Designing an antibody against a sugar ABC transporter permease

A lysine projects from a helix of our target, a sugar ABC transporter permease from Cyanophyceae, and both chains of the starting antibody Fv reach toward its charge. The structures and binding effects here are all computed predictions; none is measured.

The target sequence, possibly a single domain: MTQQANFEITIAIQDADLDNDELQEETQNLREQLEESEIVESADLVAVNQAPVGSKAFGGFILGLLNAKVNPVNIKKLMGFLGDRLGNKQIELTLNTPDGREINLKASSREEFEFAFQKAQEWAKSNSTIEEKTNTDG

The starting antibody: VH: DVKLQESGGGSVKLGGSLKLSCVVSGFSFKSSDMSWVRQTPEKRLELVAVISRSGGYTYYPDNVKGRFTISRDNAENTLYLQMSSLKSEDTALYYCARSGYFDPIFDYWGQGTSVTVSS VL: DIQLTQSPASLAVSLGQRATISCRASQSVDAFGVSDLHWYQHKPGQPPKLLIKYASTLVSGVPARFSGSGSGTDFTLNIHPVEEEDTATYYCQHSLDYSPTFGGGTKLEIK

Folding the sequences together gives this model.
Amino acid sequence: MTQQANFEITIAIQDADLDNDELQEETQNLREQLEESEIVESADLVAVNQAPVGSKAFGGFILGLLNAKVNPVNIKKLMGFLGDRLGNKQIELTLNTPDGREINLKASSREEFEFAFQKAQEWAKSNSTIEEKTNTDG
Amino acid sequence: DVKLQESGGGSVKLGGSLKLSCVVSGFSFKSSDMSWVRQTPEKRLELVAVISRSGGYTYYPDNVKGRFTISRDNAENTLYLQMSSLKSEDTALYYCARSGYFDPIFDYWGQGTSVTVSS
Amino acid sequence: DIQLTQSPASLAVSLGQRATISCRASQSVDAFGVSDLHWYQHKPGQPPKLLIKYASTLVSGVPARFSGSGSGTDFTLNIHPVEEEDTATYYCQHSLDYSPTFGGGTKLEIK
């Protein structure tokens, strides 16, 4: 088995039914579950000084945001894990490949999550076989 | 010692119904997504249904969608497949298997239960 | 849907020699830098057994004489040296999406 470089994944969670304390508690619970599961190499809250403009902050960290490092072979397991916990929460994922490419997924239901992930797989497949020459340095 | 034991197979006429069961031991059933996979008389393998570990999410290929229902009882460590409106092409050996819902790799299989659909 | 075509449909190999089985996909089964292509052994009277996942990762407990290679659309299962217990039908399977399909199988016999 050869080592592969990890993806960095940003997981943004929103839930209109939760206040900030409740949402951040749920986010911390998810972080702990991810670390215990062996699906990810690491999962951490994201500090405010690394925040995109307009992000909400809570206790020095960005509200509802996790950063995880995941081996590519576990990305599909991670999607299953997140999909099982979607419930009524909105989830946005940003996947950063080791070579600097970025994919964004946004979903507010399990059905949207399944569709968004299918499209991300088609994007990843297309870029590895057909469209890698588009928009590359000359 | 992983064991998946299917039961409930048999002969049934066209348009009939049959319910398959699979009792699981040797791994955490409640923490595992599960599938039914069948082998046709022509020795082809086909996914039949997938169910998430909570039971809240299911997937069916088009050829069985609306006719088959996968379900589970996590307290009894049992997976089910309710088949209805059976067709001759549903004749197969039906396997219970562990698989990921988004990662359908079948790492544990039962011995299978035979279903024959006849006119 | 992605079709998987295996070749040959059957082969007979002398004890101790190399068996080579090919699986070709109608479109790439690579995503996120991972080949979602897996191999199973199906012996008569037994359930299928997972041998190799992700093109080349040997499943724990599977003998090292099994190996897999390939990416994109072309994949190979090798068995070397072949032993009498390897008489079986071998299937490839892709797991791109949650809608997997299997190859038609390759029957291996030991001379």

Numbering runs sequentially along each chain, not by an antibody scheme, and antibody residues are marked heavy or light. That lysine is target K76, which forms salt bridges with heavy D103 and light D36 and hydrogen bonds with light S95. Each mutant is built on the best design so far, the parent sequence.

1. How would you describe the impact of light F32S/D97T on binding? Negative, the prediction says. Light F32, in CDR-L1, nestles among target F7, I75, L95, F117, A120, Q121 and A124, while light D97 only grazes the surface. The mutant has no reliable bound structure. Serine is probably too small and polar for this largely hydrophobic patch, though the two edits cannot be separated.

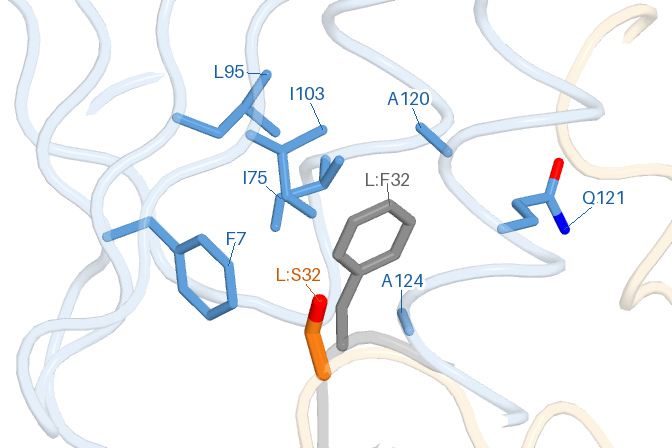
Light F32S overlaid on the earlier pose, old side chain gray and new orange, with target residues including F7, I75 and L95 in blue. Here and below, any dashes link polar atoms that lie close in one sampled model; some don't hold up in repeat predictions, and the text doesn't count them.

2. Does light V34M/Y54W improve binding, or is it a liability? It is a predicted liability. Light V34 rests against target P72 and V73, and light Y54, in CDR-L2, just reaches target V73. Both replacements are larger, so crowding is possible, but the mutant's placement is too uncertain to show it.

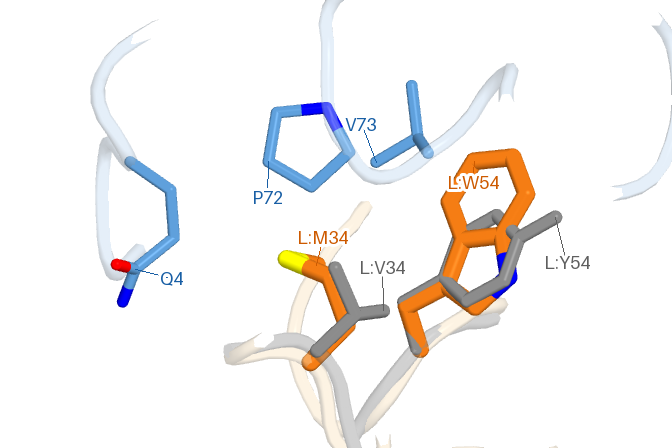
Light V34M/Y54W beside target Q4, P72 and V73.

3. Suppose someone claims that light V34T/Y54S would impair recognition. True? True, recognition is expected to suffer. Threonine makes valine's shape more polar, and serine gives up the ring. Again no dependable arrangement emerges. With larger and smaller replacements both losing, the original pair plausibly suits the nonpolar target P72 and V73 in size and chemistry.

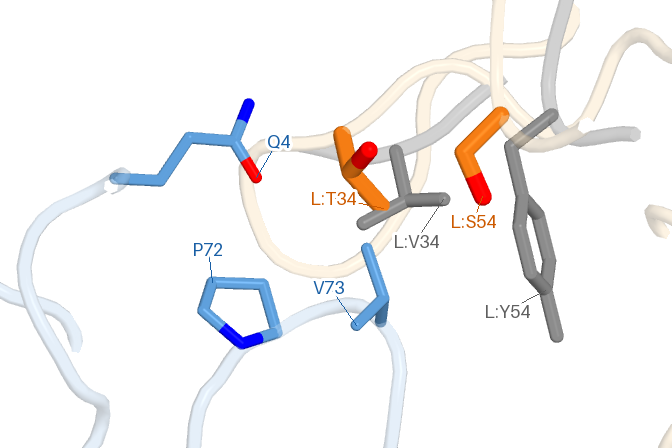
Light V34T/Y54S beside target Q4, P72 and V73.

4. Compare heavy S52A plus light S95Y with the parent sequence: which binds more tightly? The parent sequence, as modelled. Heavy S52 only brushes target D84 and R110, but light S95, in CDR-L3, hydrogen-bonds to target K76 through both backbone and side chain. The new contacts are unresolved; a bulky tyrosine may not fit so close to the lysine.

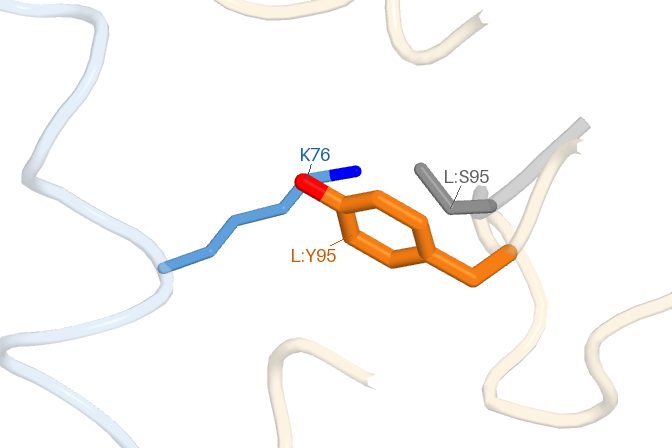
Light S95Y with target K76.

5. Would you estimate that heavy F102V plus light Y54D improves, impairs or maintains binding? It likely impairs it, by computation. The ring of heavy F102, in CDR-H3, lies across target M79, G80, R110, F113 and E114. Valine presumably cannot span them, and aspartate would bring charge near the nonpolar target V73. No trustworthy model of the mutant settles either idea.

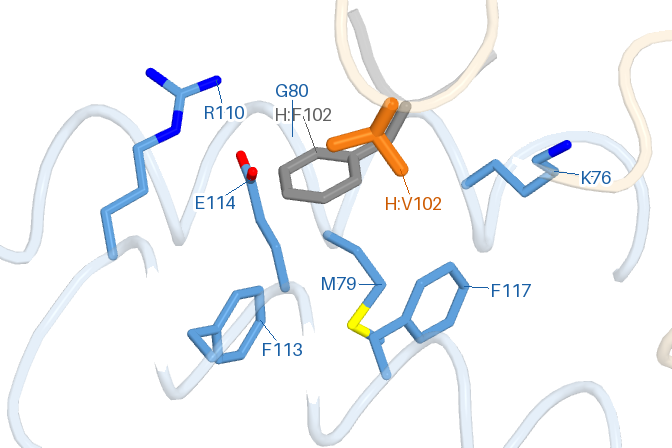
Heavy F102V among target residues including M79, G80, F113 and E114.

6. What impact would light S28Y/F32Y have on binding? A negative one is predicted. Light S28 sits at the rim, scarcely meeting target K125, whereas light F32 occupies the hydrophobic patch. Tyrosine keeps that ring but adds a hydroxyl, which may be costly to bury. This remains inference, since the mutant cannot be placed with confidence.

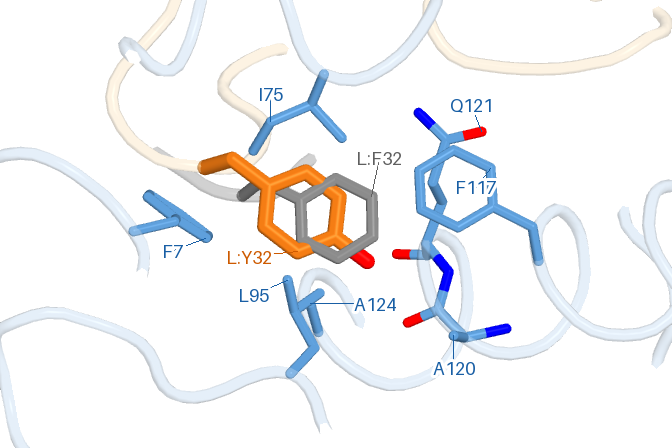
Light F32Y among target residues including F7, I75, L95 and F117.

7. Is heavy Y101F plus light D36E an improvement or a liability? A liability for computed binding. Heavy Y101 leans on target E114, and light D36 pairs with target K76. Removing a hydroxyl and lengthening an acid look conservative, yet polar interactions depend on exact geometry. Without a firm structure, the contacts cannot explain this loss.

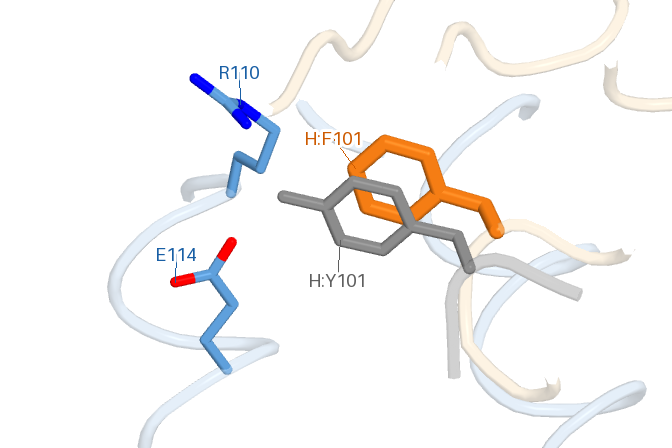
Heavy Y101F with target R110 and E114.

8. Heavy Y101S plus light S95E would impair recognition: true or false? True, according to the prediction. The ring against target E114 disappears, along with the hydroxyl that bonds to target K76. Glutamate might attract that lysine, but it is longer and would join acids already there. Where the new side chains settle is unclear.

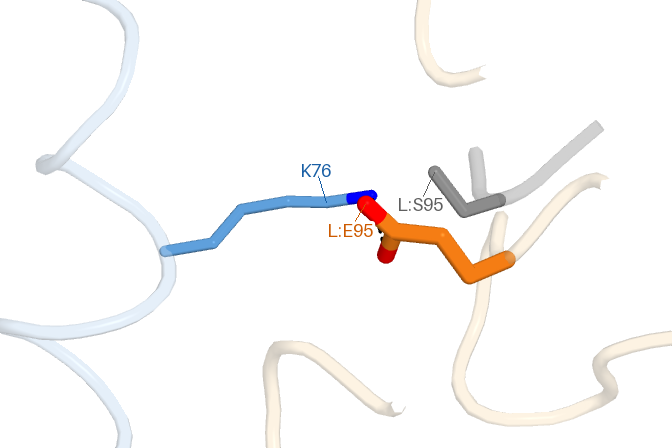
Light S95E with target K76.

9. Which binds more tightly, the parent sequence or heavy Y57R plus light S95D? The parent sequence is expected to, so the starting design stays. Heavy Y57, in CDR-H2, lies against target R110, where another arginine risks repulsion. Aspartate, though shorter than glutamate, may still disturb the network around target K76. No convincing complex is available to check this.

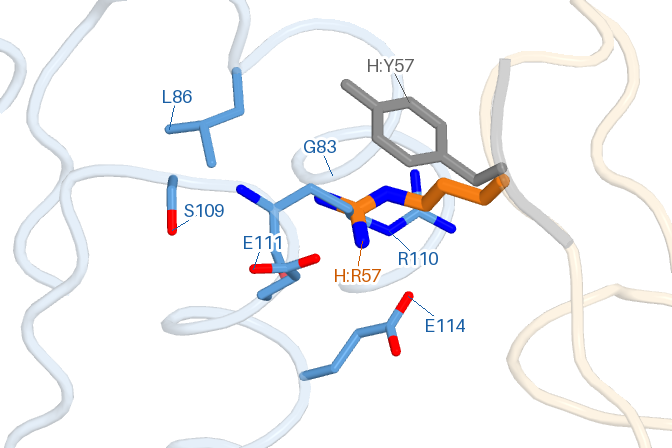
Heavy Y57R overlaid on the earlier pose, with target residues including G83, R110 and E114.

10. What is your estimate for heavy R53Y/Y57F: improved, impaired or maintained binding? Greatly improved, in the prediction, and this mutant becomes the parent sequence. Heavy Y53 gives up arginine's salt bridge to target D84 but still lies against it. Heavy F57 extends its contact from target R110 to G83, D84 and E114, and heavy S52 and S54 gain hydrogen bonds to target D84. Elsewhere, heavy F102 loses target R110, light F32 loses target F117, and light Q27 loses its bond to target K125. Together the edits appear to seat CDR-H2 well enough to outweigh those losses.

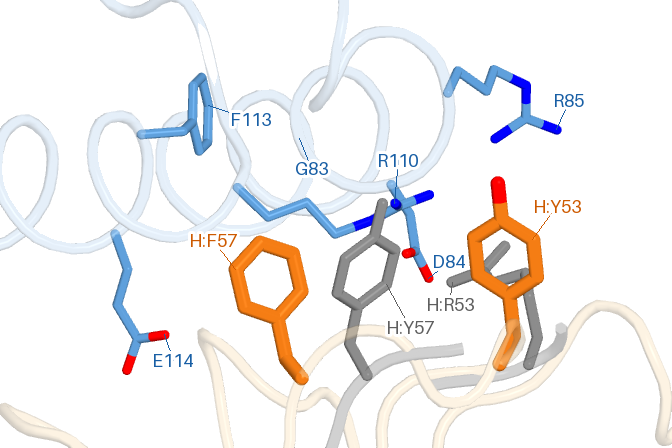
Heavy R53Y/Y57F with target residues including G83, D84, R85, R110 and E114.

11. How would you describe the effect of light D97G/Y98K? Positive for predicted binding, and both edits join the parent sequence. Light G97, like the aspartate, only skims target Q121. Light Y98 lies against target E114, F117 and Q118 and bonds to the E114 backbone, whereas light K98 hardly reaches target Q118. These local changes do not explain the gain. It may come from a wider adjustment: heavy Y101 gains contact with target E114, heavy F102 meets target K76, and light Q27 recovers its bond to target K125, although light F32 loses target A120.

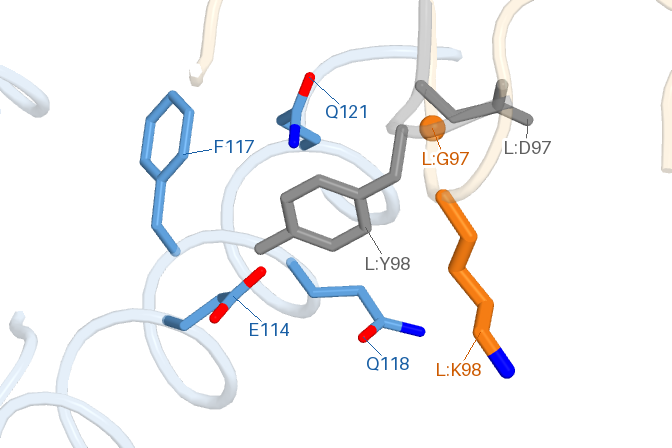
Light D97G/Y98K with target E114, F117, Q118 and Q121.

12. Does heavy Y53R plus light A31S help binding, or is it a liability? It is a large predicted liability. Heavy Y53 covers target D84 and R85; the returning arginine merely grazes D84, without its old salt bridge. Heavy F57 also loses target D84 and E114, and light S31 drops a faint contact with target K125. Heavy D33 no longer sits near the like charge of target D84, but that relief seems too little to offset a looser CDR-H2.

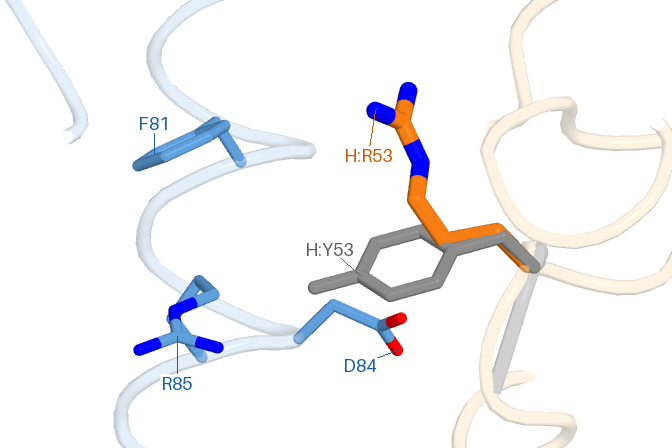
Heavy Y53R with target F81, D84 and R85.

13. Light F32Y/K98S would impair recognition. Is that true? Yes, and severely, as modelled. Light Y32 keeps target F7, I75 and A124 but loses L95, F117 and Q121. Light S98, like the lysine, is marginal to target Q118. The contacts point to the ring's added hydroxyl, although light F32Y is never tested alone.

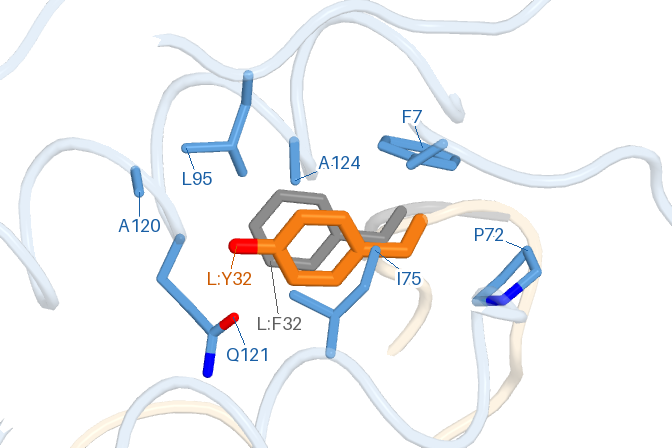
Light F32Y among target residues including F7, I75, L95 and A124.

14. Set heavy S54D plus light G97K beside the parent sequence: which binds more tightly? The parent sequence, by a wide predicted margin. Heavy S54 hydrogen-bonds to target D84 through backbone and side chain, so aspartate would probably set acid against acid. Light G97 has little contact, but replacing glycine could constrain its loop. The mutant yields no credible bound arrangement.

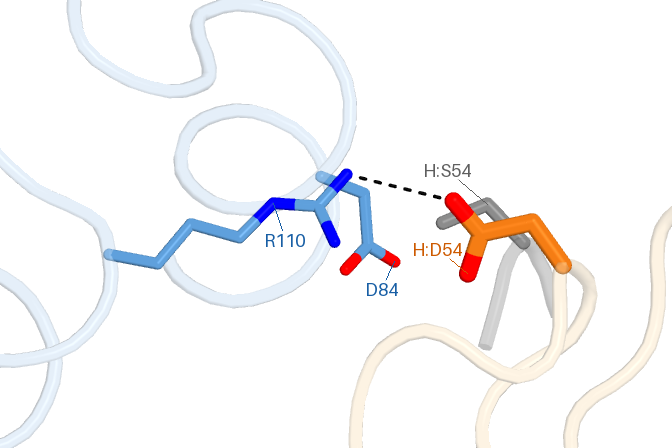
Heavy S54D with target D84 and R110.

The best design is mutant 11, carrying heavy R53Y/Y57F and light D97G/Y98K. Its predicted binding is far better than the start's, with moderate confidence in the modelled interface.

Its sequence: VH: DVKLQESGGGSVKLGGSLKLSCVVSGFSFKSSDMSWVRQTPEKRLELVAVISYSGGFTYYPDNVKGRFTISRDNAENTLYLQMSSLKSEDTALYYCARSGYFDPIFDYWGQGTSVTVSS VL: DIQLTQSPASLAVSLGQRATISCRASQSVDAFGVSDLHWYQHKPGQPPKLLIKYASTLVSGVPARFSGSGSGTDFTLNIHPVEEEDTATYYCQHSLGKSPTFGGGTKLEIK

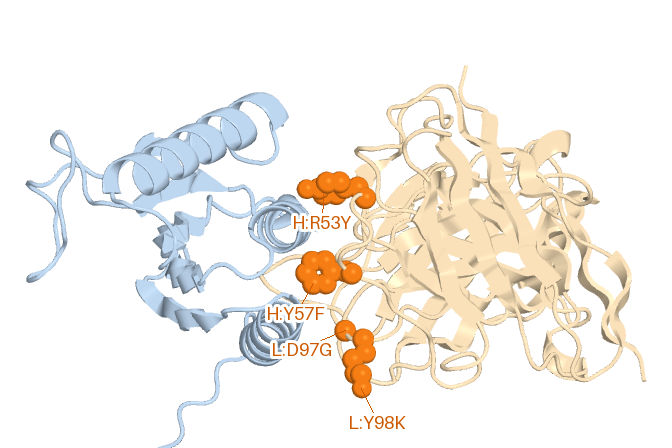
The final complex, target pale blue and antibody pale orange, with side chains that differ from the start as orange spheres.

So what does this target want? The predictions favor phenylalanine at light 32 for the hydrophobic patch around target F7, I75 and L95, and at heavy 102 across target M79, G80 and F113. They favor heavy Y53 and F57 together around target D84, with heavy S52 and S54 supplying hydrogen bonds. Target K76 is best served by the short acids at heavy 103 and light 36 and the small hydroxyl of light S95. The favored design also keeps light V34 against target P72 and V73 and heavy Y101 against target E114, while accepting less direct contact from light G97 and K98.

The predictions discourage shrinking the central rings, adding a hydroxyl to the hydrophobic patch, crowding target K76, and placing like charges beside target D84 or R110. Nor do they reward arginine at heavy 53 simply for facing an acid. Because every mutant carries paired edits, each preference for a single position remains an inference.